# Designing a minibinder for an HTH DNA binding domain

The target is an HTH DNA binding domain from Methanomicrobiales.

Target sequence: MILEVCLKDPLMGMPADAEVLNQAVQHFMDRVESVRLVELLKMNFERGEETVIAEITMKAGYTANDLELPEVLGSLEVLKADGRTYTCFLRCVIQDEFLLEKMREFDLDIIWTLPMYKSRDLYVYTCIGDAENLNKVLLLMSTYGEIQNVIFEEATFSGNNPLSRLTPRQRDLLIAAKQYGYYEYPRKINSQQLAEKVGISKATAIEHLRKAEARLIATLLAGY

Starting binder: MFSGLFIQFYMVDMLRKIYKSERGKKLFKEFKKYVKENGVNIYNPVYLMREFRDFFEENGFDL

This is the structural model for those sequences.
């Protein structure tokens, strides 16, 4: 099973006089439109390790130089800039015993995965596990913040892997097409030649390729 | 991504403990005064979390 949870900022539900504890978050989000994880390279709750590649989109008038990451928390390195969107390498190591203890509450035989997204109003986290453990994650998150949305679905083991949304036949044909150079520029093989190599009719090869390509494009462009 | 979230979760837990008692609420008002008077960097969430915890421990409040 896969769980995608969207929650509001956890401290927004606390008494207004506690706002001082949330000023760092508000200050960050005054400069940042959004954070979207691109790669989840290391996530170890036992050792408090988080290494990711993220796209950080700055609000107008701000650049990556306006990003502040406390040294004790980790490091931020800008890899690429495209307009107001910065691809960043983030390495965080939590050594604080009390924070590690908090993280252990979520050590529930689950796997954290993409999508992960943060804006001022919405925090999106995704994990994979059995239904019992995912319900525990959801319950725990609900104790800390208001849940805006929940998506439960069968895990395809393709959080960002479009191939899992294909039939085995579509997948095998697509792999063969790639290996024989069908998708190269210039093309090494046409659809007739591909069909001959895999032992099917041209009509069948074209049909399967079109279905596979349509599914991959739809998956890639989800949310556009 | 996770580091910030768990700092916020930790702060929620501490606030709930503080708001269960009049002593806790009183100490929290004193903490806010301490932050203002000592120029604590409230825009550094790691530093603020450590100052918050240290203040309450030094005043004998078990978080």
């Amino acid at each position: 099973m896969i769980l995608e949870v969207c929650l509001k900022d956890p401290l927004m539900g606390m008494p207004a006089d506690a706002e001082v504890l949330n000023q760092a978050v508000q200050h960050f989000m005054d400069r940042v439109e959004s954070v979207r994880l691109v790669e989840l390279l290391k996530m170890n709750f036992e050792r408090g390790e988080e290494t990711v590649i993220a796209e950080i989109t700055m609000k107008a008038g701000y650049t990556a130089n306006d990003l502040e990451l406390p040294e004790v928390l980790g490091s931020l390195e800008v890899l690429k800039a495209d307009g107001r969107t910065y691809t960043c390498f983030l390495r965080c190591v939590i050594q604080d015993e009390f924070l590690l203890e908090k993280m252990r509450e979520f050590d529930l035989d689950i796997i954290w995965t993409l999508p992960m997204y943060k804006s001022r109003d919405l925090y999106v986290y995704t994990c994979i596990g059995d239904a019992e453990n995912l319900n525990k994650v959801l319950l725990l998150m609900s104790t800390y913040g208001e849940i805006q949305n929940v998506i439960f679905e069968e895990a395809t083991f393709s959080g960002n892997n479009p191939l899992s949304r294909l039939t085995p036949r579509q997948r095998d044909l697509l792999i063969a097409a790639k290996q024989y150079g069908y998708y190269e520029y210039p093309r090494k093989i046409n659809s007739q030649q591909l069909a001959e190599k895999v032992g099917i009719s041209k009509a069948t090869a074209i049909e399967h390729l079109r279905k596979a390509e349509a599914r991959l494009i739809a998956t890639l462009l989800a949310g556009y | 991504m996770f580091s910030g979230l768990f700092i916020q979760f930790y702060m929620v837990d501490m606030l709930r403990k503080i708001y269960k008692s009049e002593r806790g609420k009183k100490l929290f008002k004193e903490f806010k005064k301490y932050v203002k008077e000592n120029g604590v960097n409230i825009y550094n969430p790691v530093y603020l979390m450590r100052e918050f915890r240290d203040f309450f421990e030094e005043n004998g409040f078990d978080l």

All structures and binding effects described here come from prediction, not measurement.

## Helix 1 and the target's aromatic side chains

Round 1 edits the starting binder with F to Y at position 9, Y to L at position 19 and R to I at position 50. The design ranks lower, so the start remains the parent. Y9 keeps target P10 and Y144 but loses L7, K102 and F106, perhaps because its hydroxyl suits this largely nonpolar patch poorly. L19 also gives up a hydrogen bond to target D17, while I50 only grazes target D96.

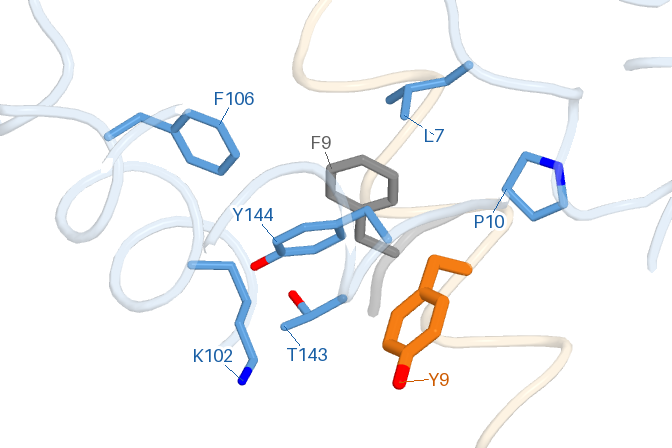
F to Y at position 9, with the old side chain in gray, the new in orange, and target L7, P10, K102, F106 and Y144 in blue. Each close-up shows one of several predicted models, with close polar atoms joined by dashes; the text goes by what most predictions agree on, which may be fewer bonds.

Round 2 tries L to F at position 5, N to D at position 44, M to Q at position 49 and F to L at position 52. The predicted effect is neutral, and the parent stays. F5 adds target M141, D44 hydrogen-bonds to the backbone of target E71, Q49 bonds to target D96, and L52 still meets target L21. These gains may be offset by binder M1 leaving target M116, Y117 and K118.

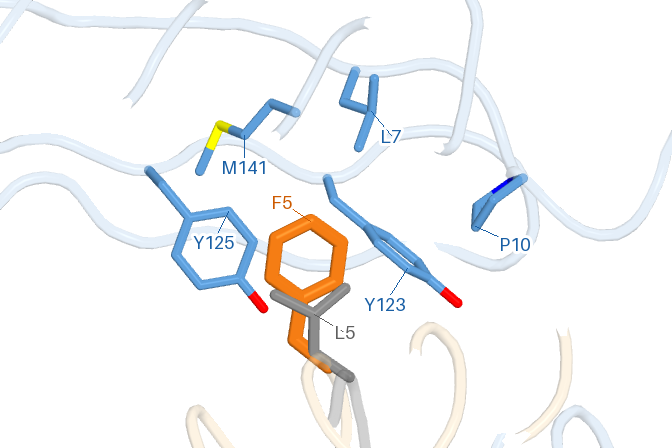
L to F at position 5, beside target Y123, Y125 and M141.

Round 3 combines S to K at position 3, G to M at position 4, F to I at position 9 and N to D at position 44. This is computed to be favorable and becomes the parent. K3 trades serine's backbone hydrogen bond with target E50 for a salt bridge to E71, and lies along target V72, C92 and I94. M4 reaches target V72 and Y123, where glycine had no side chain to offer. I9 holds fewer target residues than phenylalanine did, and D44 sits near the like charge of target E71, so the longer side chains at 3 and 4 are the likelier source of the gain.

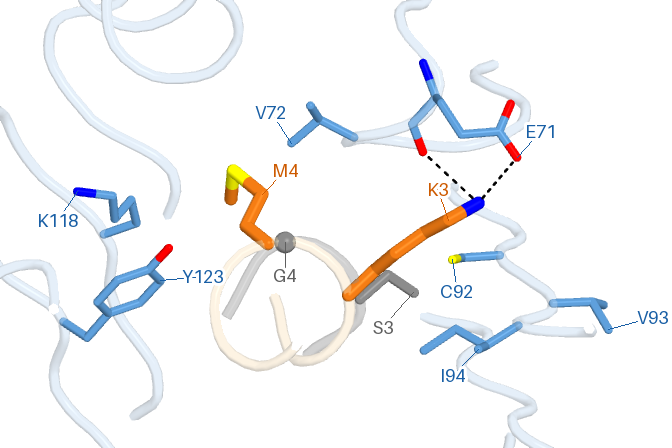
S to K at position 3 and G to M at position 4, with target E71, V72, C92, I94 and Y123.

Round 4 makes M to I at position 4, L to V at position 5 and I to L at position 7. The rank is about the same, and nothing is kept. I4 moves from target V72 and Y123 to L73, V5 retains target P10, Y123 and Y125, and L7 still meets target L99. These sites seem to accept several aliphatic shapes.

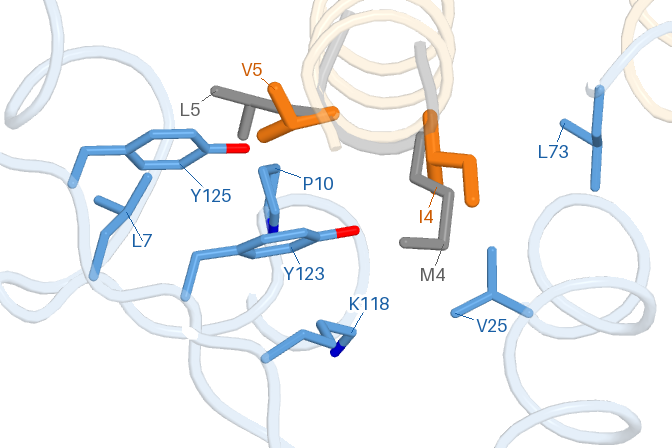
L to V at position 5 and M to I at position 4, near target P10, L73, Y123 and Y125.

## The surfaces around target L21 and L99

Round 5 pairs M to F at position 11 with M to A at position 49. By the model, the result is more likely to bind, and it becomes the parent. F11 touches the same target residues as methionine, L11 and L21, while A49 shifts from target L99 to F98. The contacts explain little here, though a rigid ring may fill the space beside the leucines better than a flexible chain.

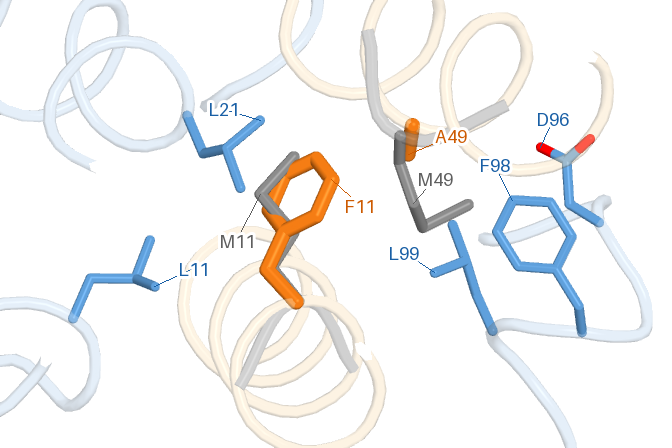
M to F at position 11 and M to A at position 49, with target L11, L21, F98 and L99.

Round 6 brings L to F at position 5 and F to W at position 28. The design ranks level with the parent, which stays. F5 adds target L7, and W28 adds a hydrogen bond to target D17. Binder M1, however, loses target L37 and a backbone hydrogen bond with Y125.

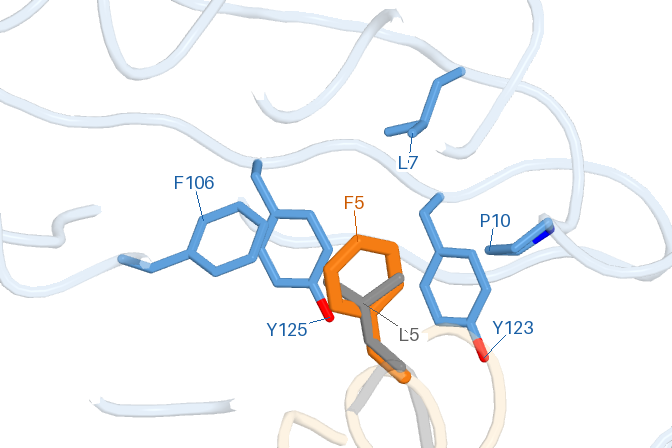
L to F at position 5, among target L7, P10, Y123 and Y125.

Round 7 makes L to F at position 5, F to I at position 6 and V to E at position 46. The predicted effect is positive, and all three edits enter the parent. F5 extends to target L7, F106 and M141 and gains a backbone hydrogen bond with Y123. I6 trades target F45 for I94 and L99. Where valine only brushed target D96, E46 lies against I94, D96 and L99 and hydrogen-bonds to the backbone of Q95 and D96. A carboxylate suits backbone NH groups, which may outweigh the nearby negative charge. F5 appeared in two neutral rounds, so any benefit from it probably depends on its companions.

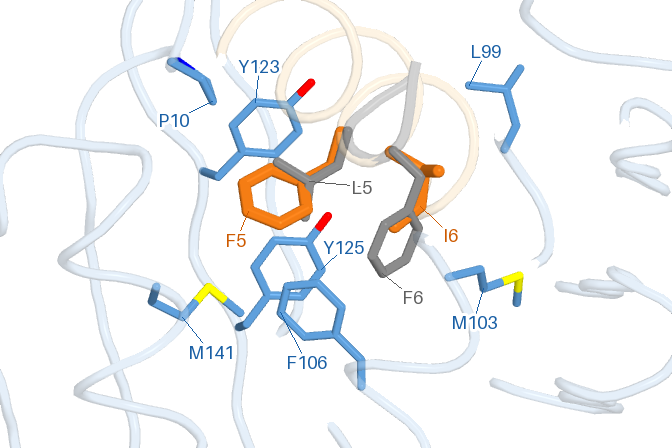
L to F at position 5 and F to I at position 6, with target L99, M103, F106, Y123, Y125 and M141.

Round 8 tests L to F at position 48 and F to I at position 52. The pair is computed to be neutral and is set aside. F48 adds target V20 alongside L21, while I52 nearly loses target L21. Bulk gained at one site may make up for bulk lost at the other.

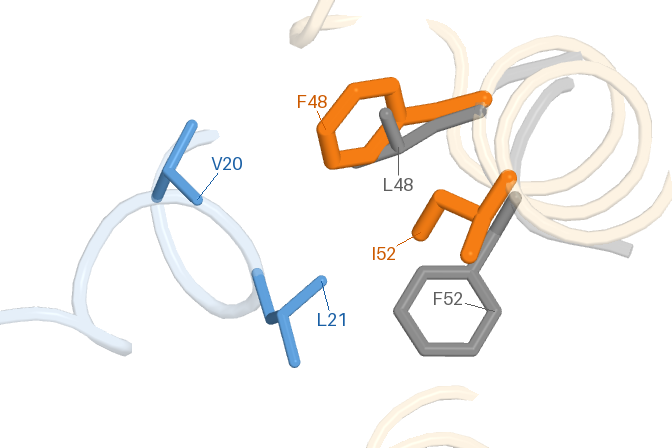
L to F at position 48 and F to I at position 52, beside target V20 and L21.

## Contacts around target Y144 and D96

Round 9 applies D to N at position 13 and R to E at position 50. The rank hardly moves, and the parent stands. N13 loses the salt bridge to target K102 and the hydrogen bond to Y144, and E50 drops a faint contact with target D96. The bonds from D13 apparently add little, as is common when water competes for polar groups.

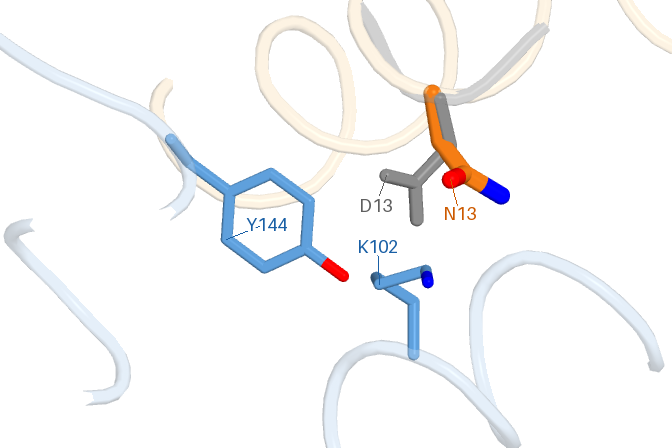
D to N at position 13, next to target K102 and Y144.

Round 10 introduces I to L at position 9 and P to A at position 45. The predicted effect is negligible, so neither is kept. L9 meets the same target residues as isoleucine: P10, K102, F106 and Y144. A45 loses target E71 and most of its contact with A24, suggesting that the proline carries little of the interface.

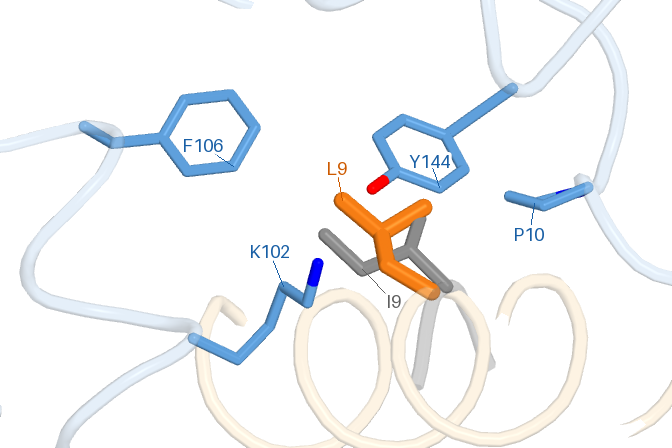
I to L at position 9, against target P10, K102, F106 and Y144.

Round 11 makes F to M at position 11, E to K at position 46 and Y to N at position 47. The design ranks far lower and is discarded. K46 forms a salt bridge with target D96 but loses I94 and the backbone hydrogen bonds, which lysine cannot accept. M11 undoes part of round 5, although it touches both target L11 and L21. Position 47 has no lasting target contact either way. Any of the three could be responsible, but the new charge pair clearly does not rescue the design.

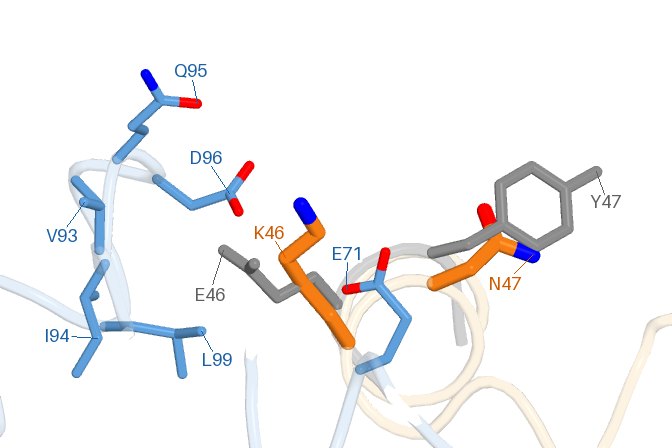
E to K at position 46 and Y to N at position 47, near target I94, Q95, D96 and L99.

Round 12 tries V to A at position 12, F to L at position 28 and P to L at position 45. By the model, binding is about as likely as before, and the parent stays. A12 loses target Y144 and only skims P10, L11 and M14. L28 exchanges target L21 for D17, and L45 exchanges target E71 for V72. Despite its broad contacts, V12 appears replaceable in this combination.

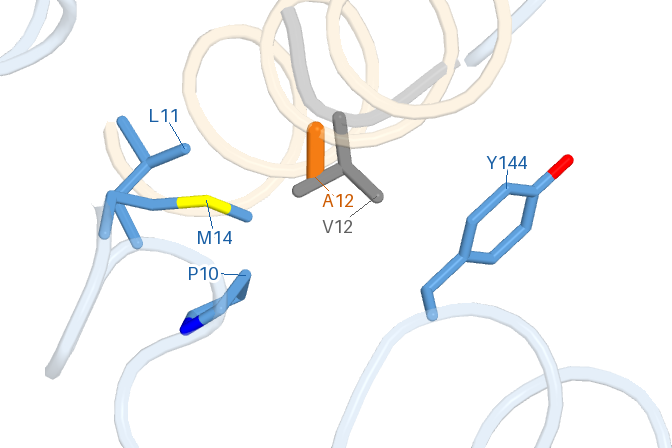
V to A at position 12, with target P10, L11, M14 and Y144.

## Helix 1 from the N-terminus outward

Round 13 makes F to Y at position 5 and F to Y at position 11. The predicted effect is neutral, and neither is adopted. Y5 keeps phenylalanine's target contacts except M141, and Y11 still rests on target L21. Both sites seem to have room for a hydroxyl on the ring.

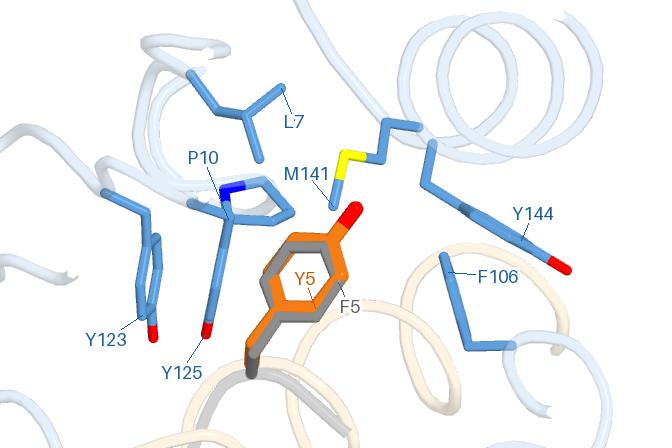
F to Y at position 5, among target L7, P10, F106, Y123, Y125 and M141.

Round 14 pairs F to Y at position 2 with Y to F at position 10. This is computed to be unfavorable, and the parent is retained. Y2 keeps target M43 and M103 but loses F45, F106, W112 and Y125. That hydrophobic pocket probably accommodates a hydroxyl poorly. F10 also loses target F98, so the cost may be shared.

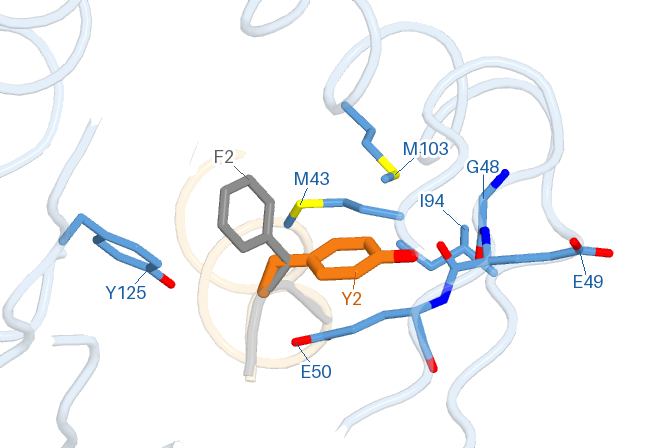
F to Y at position 2, near target M43, E50, M103 and Y125.

Round 15 tests M to E at position 1 and L to F at position 15. The design is less likely to bind, by the model, and is dropped. E1 gains a salt bridge to target K118 and a hydrogen bond to Y125, but loses M116, Y117 and Y123 and sits near the like charge of target E50. F15 simply adds target P15, so the charge at position 1 is the stronger suspect.

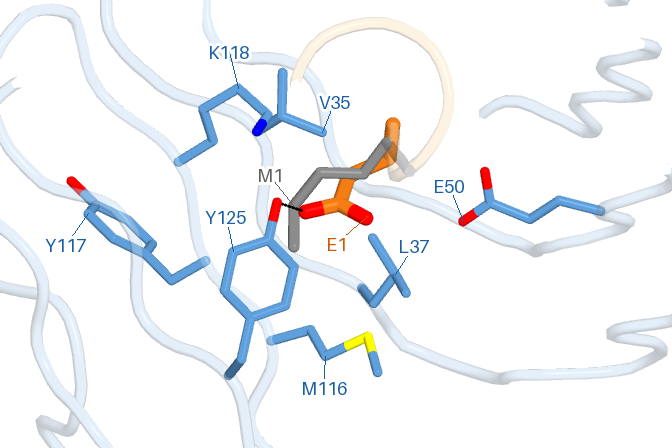
M to E at position 1, with target L37, E50, M116, Y117, K118 and Y125.

Round 16 combines I to M at position 6, I to L at position 9, F to L at position 11 and K to V at position 32. The predicted effect is strongly negative, and the parent holds. M6 loses target L99, and V32 gives up the salt bridge and backbone hydrogen bond with target D17. L9 keeps its contacts and was tolerated in round 10. L11 touches target L11 and L21 but, as in round 11, a large drop accompanies the loss of this ring. That suggests a preference for an aromatic residue, though no round isolates it.

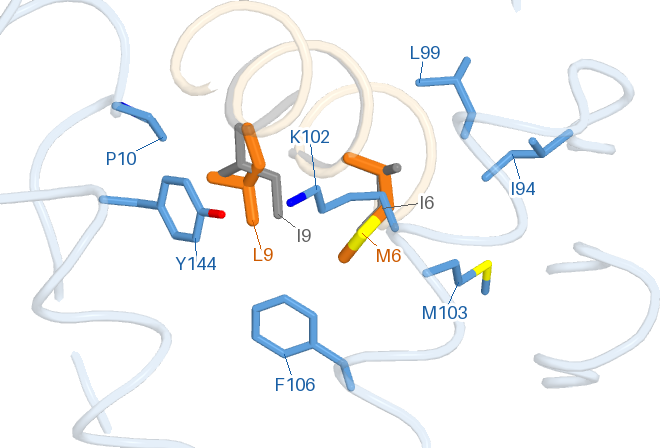
I to M at position 6 and I to L at position 9, with target I94, L99, K102, M103, F106 and Y144.

## Helix 3 beside target D96 and F98

Round 17 makes E to Y at position 46 and R to L at position 53. The design ranks lower and is not kept. Y46 reaches target V72 and hydrogen-bonds to D96, but loses I94 and the bonds to the target backbone. L53 stays against target F98 without arginine's salt bridge to D96. Either polar loss could explain the drop.

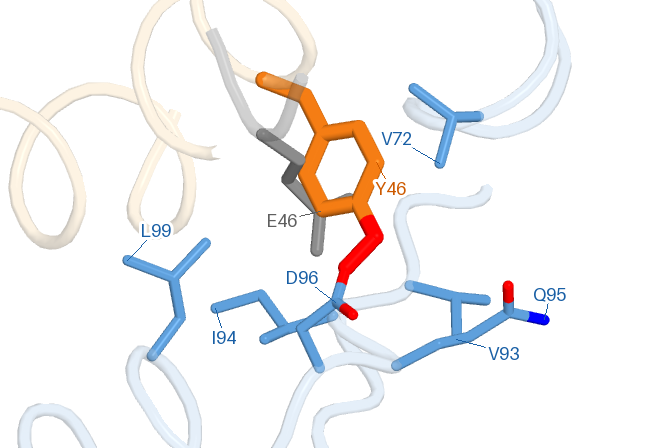
E to Y at position 46, near target V72, I94, Q95, D96 and L99.

Round 18 applies R to P at position 50 and R to F at position 53. The pair is computed to be unfavorable, so the parent stays. F53 keeps target F98 but again the salt bridge to D96 is gone, and binder E46 now sits close to that like charge. Arginine may help offset the two acids. P50 makes little target contact and may also strain helix 3.

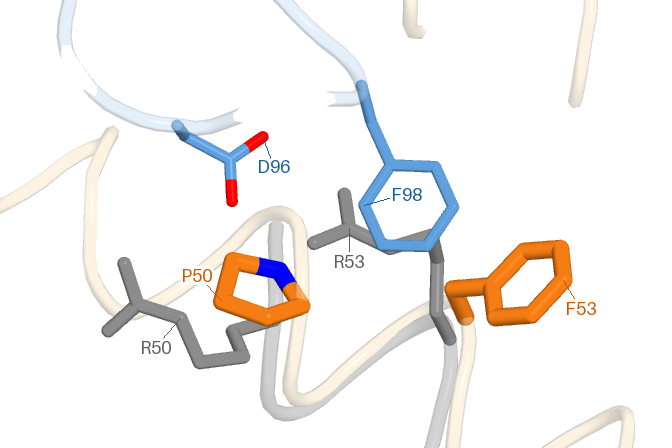
R to F at position 53 and R to P at position 50, beside target D96 and F98.

## What this target wants from a binder

The best design is the parent from round 7, which carries the edits of rounds 3, 5 and 7 and ranks far higher than the start, with a confidently predicted interface.

Final binder: MFKMFIIQIYFVDMLRKIYKSERGKKLFKEFKKYVKENGVNIYDPEYLAREFRDFFEENGFDL

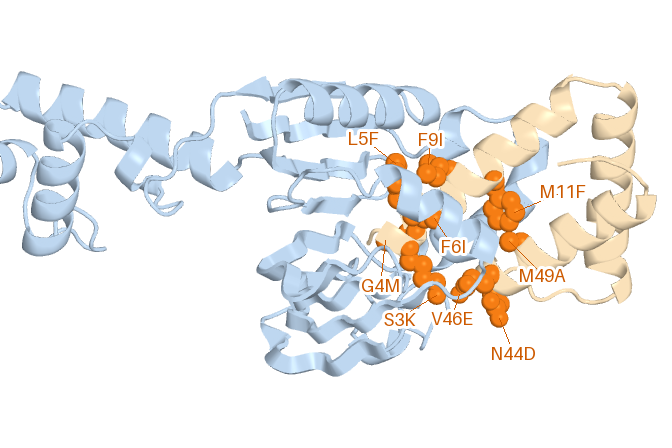
The final complex, with the target in pale blue, the binder in pale orange and the side chains that differ from the start as orange spheres.

Because edits always come in groups, the preferences at single positions are inferences. The predictions favor a largely hydrophobic helix 1. Binder M1 lies along target M116 to K118, and F2 fills the pocket of target M43, F45, F106 and W112. They also favor a long, positive side chain at binder position 3, nonpolar residues at 4, 6 and 9, and phenylalanine or tyrosine at 5 and 11.

Away from helix 1, the predictions favor binder E46 to accept hydrogen bonds from the backbone of target Q95 and D96, R53 to pair with target D96, and possibly K32 to pair with target D17. Alanine at binder position 49 is part of a predicted gain, while positions 12, 13, 28, 45, 48 and 52 tolerate the changes tried.

The predictions argue against a negative charge at binder position 1, tyrosine at 2 or 9, a nonaromatic residue at 11, lysine or tyrosine at 46, and a hydrophobic replacement for R53. They also caution against trading nonpolar contacts or backbone hydrogen bonds for a new salt bridge.